The target was a UPF0175 family protein from the Terrabacteria group.

Target sequence (residues cited without a prefix): MPPARWLIDELLKQWDAQPERVAQALERALEADPELRWAVVVGAYLDEQISLAKAAELLGLDRWTLQEEFLKRGIPLHTGPRNLDEARAEMEVWRQWSQPPSSS

Starting antibody Fv (heavy chain H: and light chain L:, each numbered sequentially): VH: QVHLVQSGAEVKKPGASVKVSCKASGYTYNFGNEHWVRQAPGQRLEWMGWIYNYLKITRYSQKFQDRVTITRDTSASTAYMELSSLRSEDTAVYYCALNIYYLPGSLRSIWGQGTMVTVSS VL: DIVMTQSPDSLAVSLGERATINCKSSQNLFEEELNKNYLAWYQQKPGQPPKLLFYWASTRYSGVPDRFSGSGSGTDFTLTISSLQAEDVAVYYCHQDLSQPWTFGGGTKVEIK

All structures and effects on binding were computed rather than measured, and may be mistaken.

The first variant combined H:Y52H and H:Y54F in CDR-H2. H:Y52 had hydrogen-bonded to the L59 backbone and lain against L59 and L61, while H:Y54 touched P34, E35 and W38. Introduced into the starting binder, the pair was predicted to be neutral for binding, and it was not retained. Histidine kept the hydrogen bond and the L61 contact, and phenylalanine kept all its partners, suggesting that neither tyrosine hydroxyl was essential.

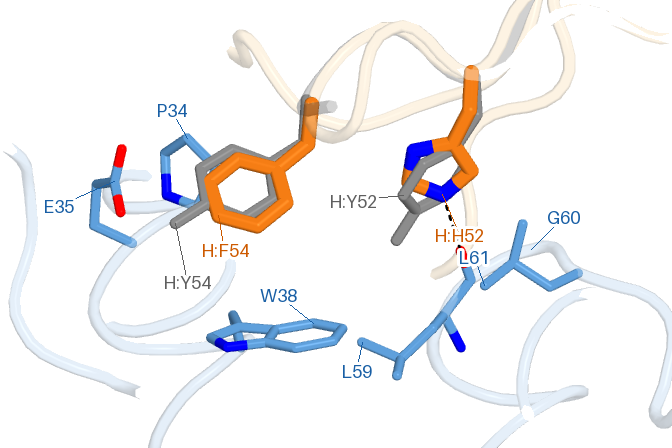
H:Y52H and H:Y54F with P34, E35, W38 and L59 to L61, showing old side chains in gray, new ones in orange and target residues in blue. In every panel, a dashed line is a polar contact in that particular model; the discussion ignores those that don't recur across predictions.

H:Y29F in CDR-H1 was next combined with L:S99N and L:Q100R in CDR-L3. H:Y29 had rested on E31 and A32, L:S99 had no stable contact, and L:Q100 grazed D62. With these substitutions, predicted binding got better, and the variant became the best design so far. In a shifted pose, H:F29 still touched E31, L:N99 hydrogen-bonded to W64, and L:R100 to the G60 backbone. The longer polar side chains may have anchored CDR-L3, although no substitution could be credited individually.

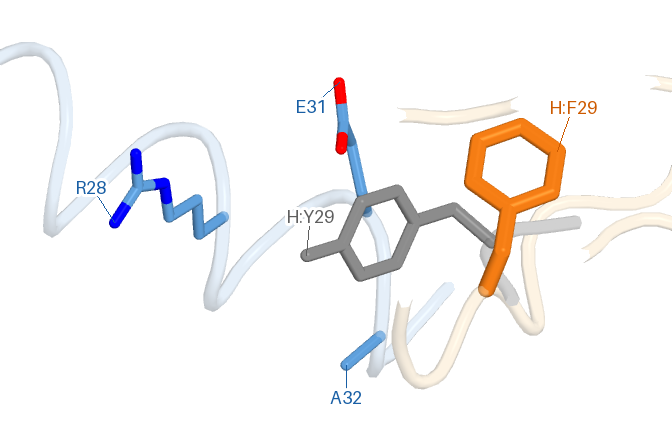
H:Y29F with R28, E31 and A32.

In CDR-H3, H:Y102S and H:R108K replaced a tyrosine lying against E27 and an arginine salt-bridged to E31. Once they were adopted, the binder was predicted to bind more tightly, and both were carried forward. Serine added a hydrogen bond to E27, lysine preserved the salt bridge, and H:Y27 and H:I100 reached E31 and R37, respectively. Together they may have let the heavy chain settle closer to this acidic helix.

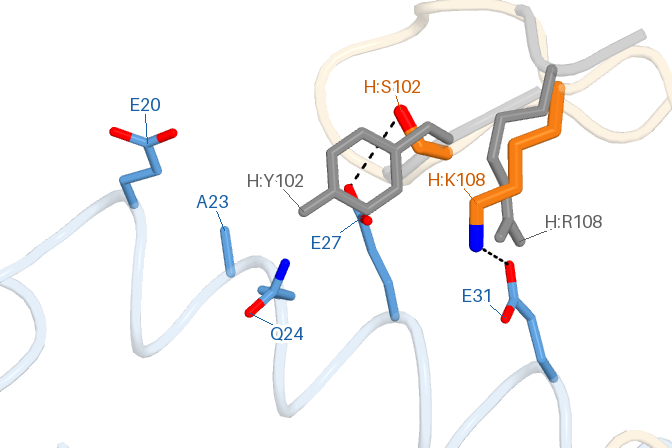
H:Y102S and H:R108K with Q24, E27 and E31.

H:Y52N and H:S102G altered the tyrosine against L59 and L61 and the serine bonded to E27. The pair probably impaired binding severely and was dropped. No reliable bound arrangement emerged, so lost aromatic contact and added loop flexibility remained only possible explanations.

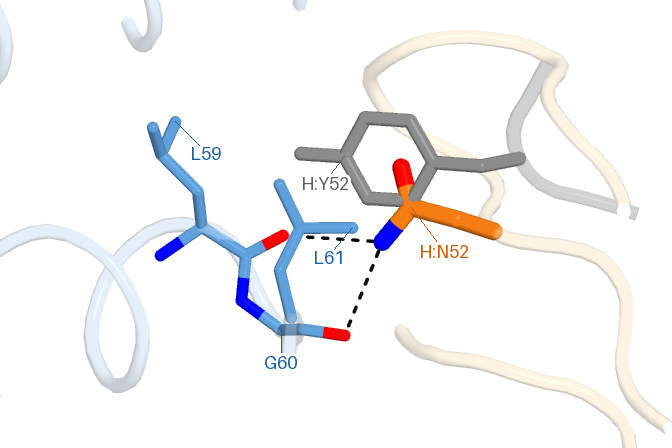
H:Y52N with L59, G60 and L61.

L:L34I and L:N99Y changed a CDR-L1 leucine touching A53 and K54 and the asparagine beside W64. The predicted change in binding was a large decrease, and neither was kept. Both new residues retained those partners, but the pose moved and H:Y27 lost R28 and E31. Altered light-chain shape may have displaced the heavy chain.

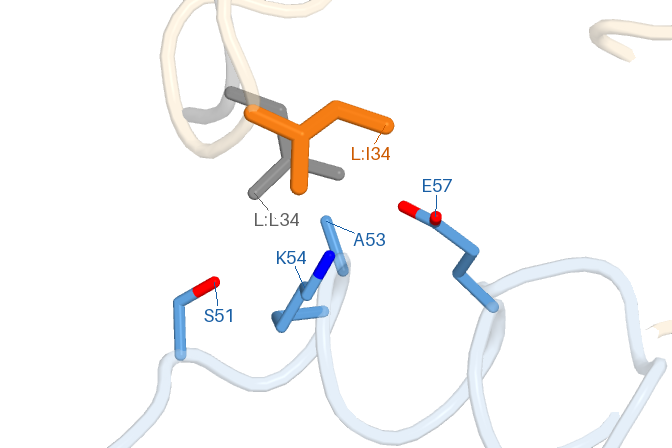
L:L34I with S51, A53, K54 and E57.

The next variant carried H:F31V and H:Y101N. H:F31 had touched R37 and L59 and formed a backbone hydrogen bond with E31, while H:Y101 lay against E57 and bonded to R37 through its backbone. In this binder, the pair was a major predicted setback and was discarded. Valine sat by A32 and P34 without the E31 bond, asparagine engaged R37 but left E57, and H:Y27 again lost its contacts. Removing both rings may have unsettled the two loops.

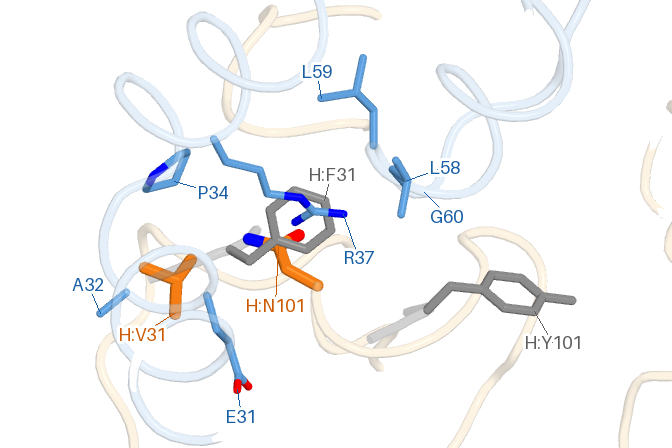
H:F31V and H:Y101N with E31, A32, P34, R37 and L59.

H:F31V was then made alone, replacing the same ring beside R37 and L59. Predicted binding got better, making this the best design so far. Valine kept the backbone bond to E31 and nestled against that residue, while H:I100 gained L59 and H:Y52 gained G60. The smaller side chain probably made room for its neighbors. The preceding loss therefore pointed to H:Y101N, alone or in combination.

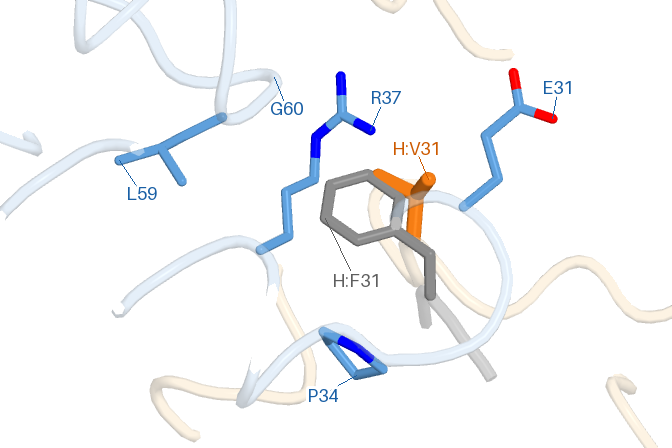
H:F31V with E31, P34, R37 and L59.

H:F29K put a lysine in place of the ring resting on E31. With it, the binder was predicted to bind much more loosely, and it was rejected. Despite its complementary charge, lysine made no lasting target contact. The pose shifted, and H:Y27, H:T28 and H:N30 lost interactions with E31 and A32, suggesting that the ring had supported CDR-H1.

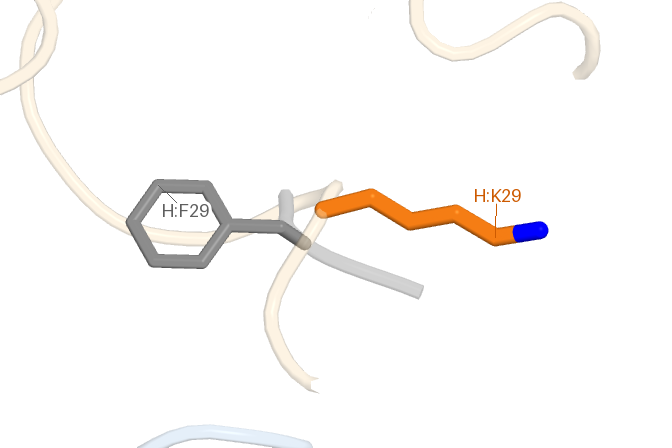
H:F29K, with the old binder overlaid on the new pose and no target residue near enough to draw.

H:F29K was also combined with H:I100Q and L:F30I. H:F29 had touched E31, H:I100 had lain against R37 and L59, and L:F30 had no stable contact. The combination probably impaired binding and was not kept. Neither H:K29 nor L:I30 engaged the target, glutamine only brushed E31, R37 and L58, and the same CDR-H1 interactions disappeared. The contacts did not explain why the loss was milder than with H:F29K alone.

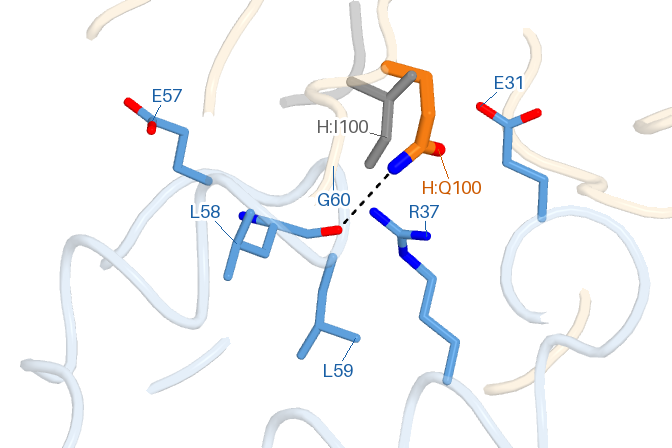
H:I100Q with E31, R37, L58 and L59.

H:T28G, H:S102T and L:E32S came next. H:T28 had rested on A32, H:S102 now only grazed E27 and L58, and L:E32 had no persistent partner. The computed effect was a decrease in binding, so the variant was set aside. Threonine contacted E27 and L:S32 remained free, but glycine scarcely reached A32, and H:I100 lost L59. A more flexible CDR-H1 may have contributed.

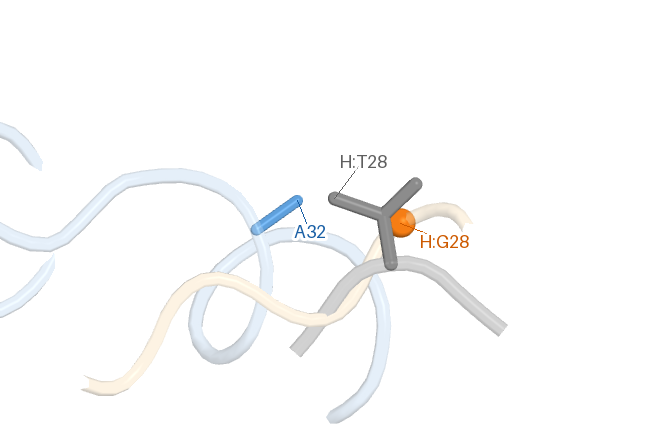
H:T28G with A32.

H:N99Q, H:Y101Q and H:L103V all fell in CDR-H3. H:N99 had brushed G60, H:Y101 had engaged R37 and E57, and H:L103 had touched E27 and L30, with a backbone bond to E27. Introduced together, they were a large predicted setback and were dropped. H:Q99 bonded to the G60 backbone, but the other two residues lost their partners as the pose moved. The new bond apparently could not offset the loss of the bulkier side chains and their backbone bonds.

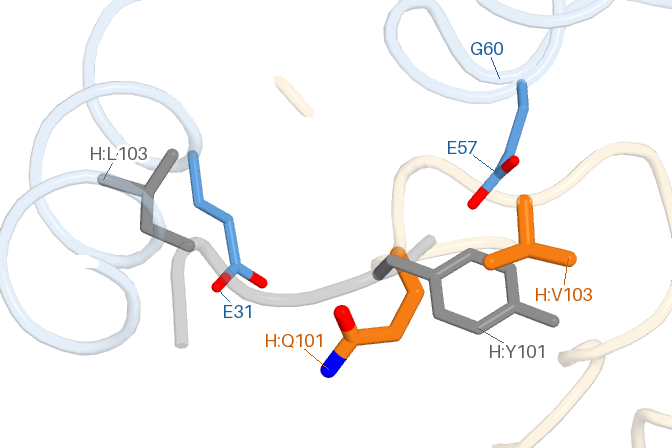
H:L103V and H:Y101Q with E31, E57 and G60, the old binder overlaid on the new pose.

H:Y52A removed the ring that covered L59, G60 and L61 and bonded to the L59 backbone. Predicted binding got far worse, and tyrosine was retained. Alanine only skimmed L61, and the binder shifted. Since histidine had been tolerated and the asparagine-containing variant had not, this surface appeared to need an aromatic hydrogen-bond donor.

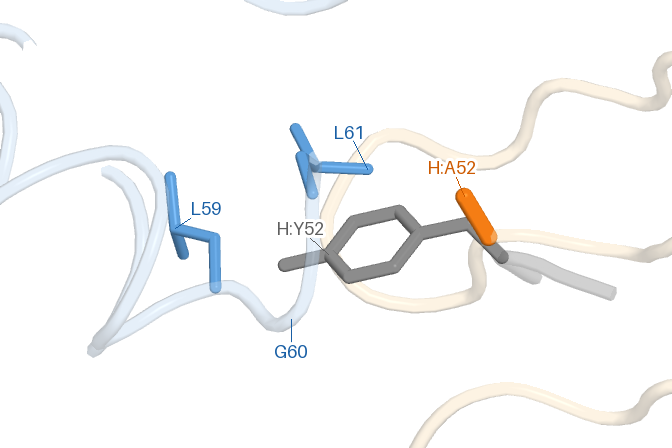
H:Y52A with L59, G60 and L61.

H:L55W, H:S102K and L:Y38E were made together. H:L55 had touched W38 and E69, H:S102 had grazed E27 and L58, and L:Y38 had hydrogen-bonded to E57. This variant was expected to bind far more loosely and was discarded. It could not be placed reliably on the target. Crowding near W38 and repulsion between L:E38 and E57 were plausible but unresolved causes.

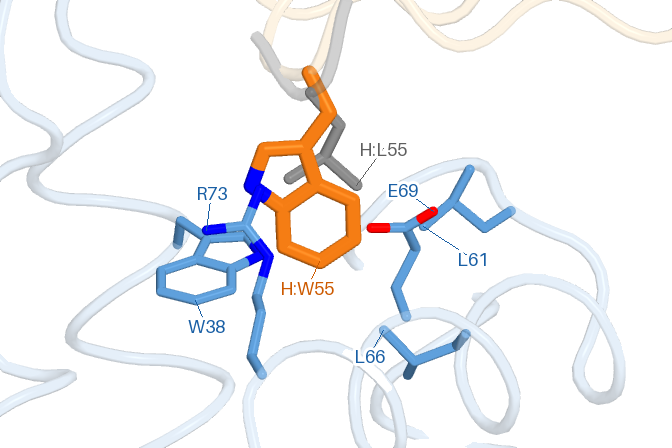
H:L55W with W38, L61, E69 and R73.

L:E31D, L:Y38L and L:L98F altered a glutamate touching A53 and salt-bridged to R63, the tyrosine bonded to E57, and a leucine skimming D62 and W64. They probably impaired binding greatly and were not kept. Aspartate retained R63 but not A53, and phenylalanine engaged W64. However, L:L38 lost the target and L:W56 lost its own bond to E57, so the weakened hold on that carboxylate was a likely contributor.

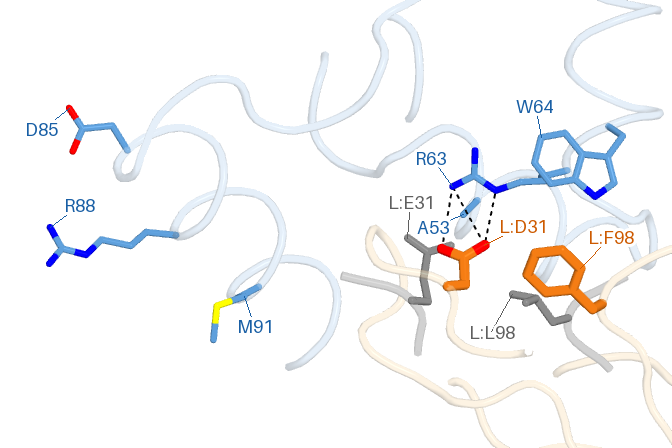
L:E31D and L:L98F with A53, R63 and W64.

H:F29W enlarged the ring beside E31. The predicted change was a large decrease in binding, and phenylalanine stayed. Tryptophan still touched E31, but H:N30 gained contacts with A32 and P34 while H:I100 lost R37 and L59. Together with the lysine result, this suggested that ring size mattered as well as aromatic character.

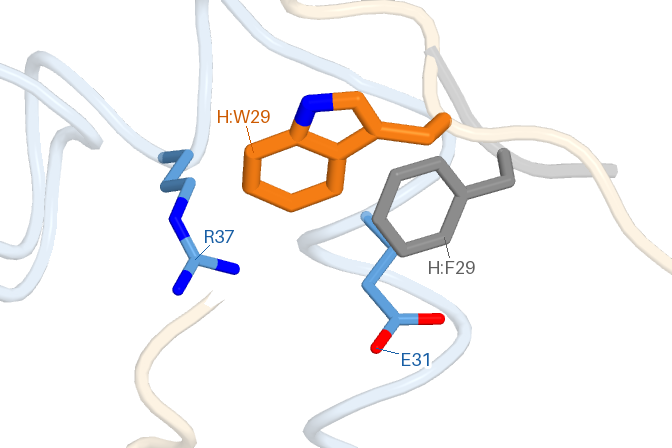
H:F29W with E31 and R37.

L:E31W replaced the glutamate that touched A53 and paired with R63. In this binder it was a major predicted setback and was rejected. Tryptophan lay against R63 but could not form the salt bridge, and the altered pose brought L:K36 near the like-charged K54. Lost charge pairing and added bulk probably both counted.

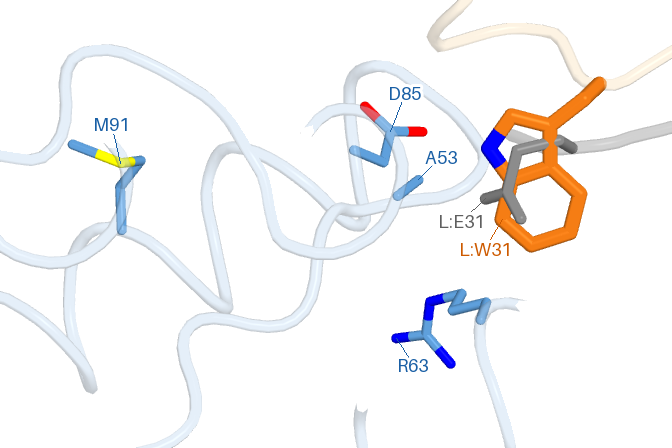
L:E31W with A53 and R63.

H:N30Y changed a residue whose backbone hydrogen-bonded to that of E31. Predicted binding got much worse, and it was not adopted. Tyrosine touched E31, but the backbone bond vanished and the binder moved, also breaking bonds from H:Y27 to E31 and from H:N33 to G60. The ring was probably too bulky for this closely fitted loop.

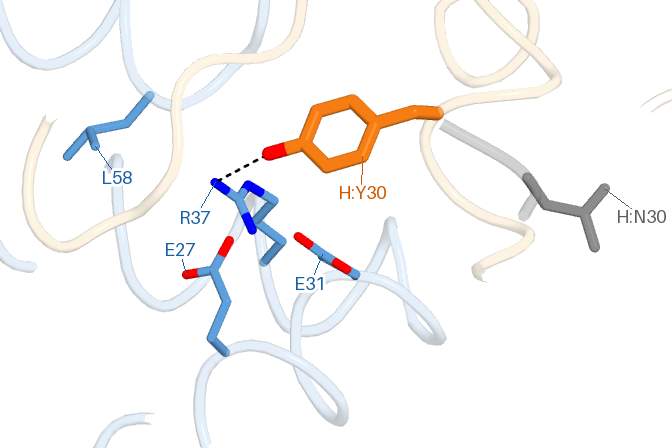
H:N30Y with E27, E31, R37 and L58, the old binder overlaid on the new pose.

The best design overall carried H:Y29F, H:F31V, H:Y102S, H:R108K, L:S99N and L:Q100R. It was predicted to bind far better than the starting Fv, with a confidently modelled interface.

Final sequences: VH: QVHLVQSGAEVKKPGASVKVSCKASGYTFNVGNEHWVRQAPGQRLEWMGWIYNYLKITRYSQKFQDRVTITRDTSASTAYMELSSLRSEDTAVYYCALNIYSLPGSLKSIWGQGTMVTVSS VL: DIVMTQSPDSLAVSLGERATINCKSSQNLFEEELNKNYLAWYQQKPGQPPKLLFYWASTRYSGVPDRFSGSGSGTDFTLTISSLQAEDVAVYYCHQDLNRPWTFGGGTKVEIK

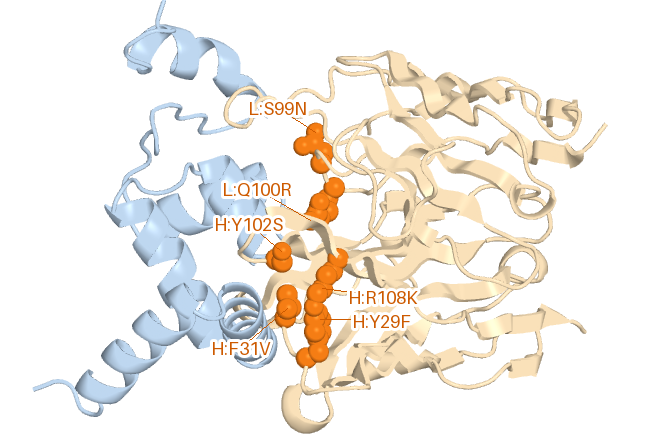
The final complex, with the target in pale blue, the binder in pale orange and side chains differing from the start as orange spheres.

Overall, the predictions favored a CDR-H1 fitted closely to E31, with phenylalanine at H:29, compact residues at H:30 and H:31, and a nearby positive charge at H:108. The L59 to L61 surface favored an aromatic hydrogen-bond donor at H:52, while a ring at H:54 and leucine at H:55 covered W38. Along E27, L30, R37 and E57, the preferred CDR-H3 combined hydrophobic H:I100 and H:L103 with aromatic H:Y101 and a small serine at H:102.

On the light chain, the predictions favored an acidic L:31 facing R63, hydrogen-bond donors at L:38 and L:56 for E57, asparagine at L:99 beside W64, and arginine at L:100, which paired with D62 in the final model. They disfavored lysine or tryptophan at H:29, large rings at H:30 or L:31, and loss of the ring at H:52. With less certainty, since those substitutions were never isolated, they also disfavored replacing H:Y101 or L:Y38.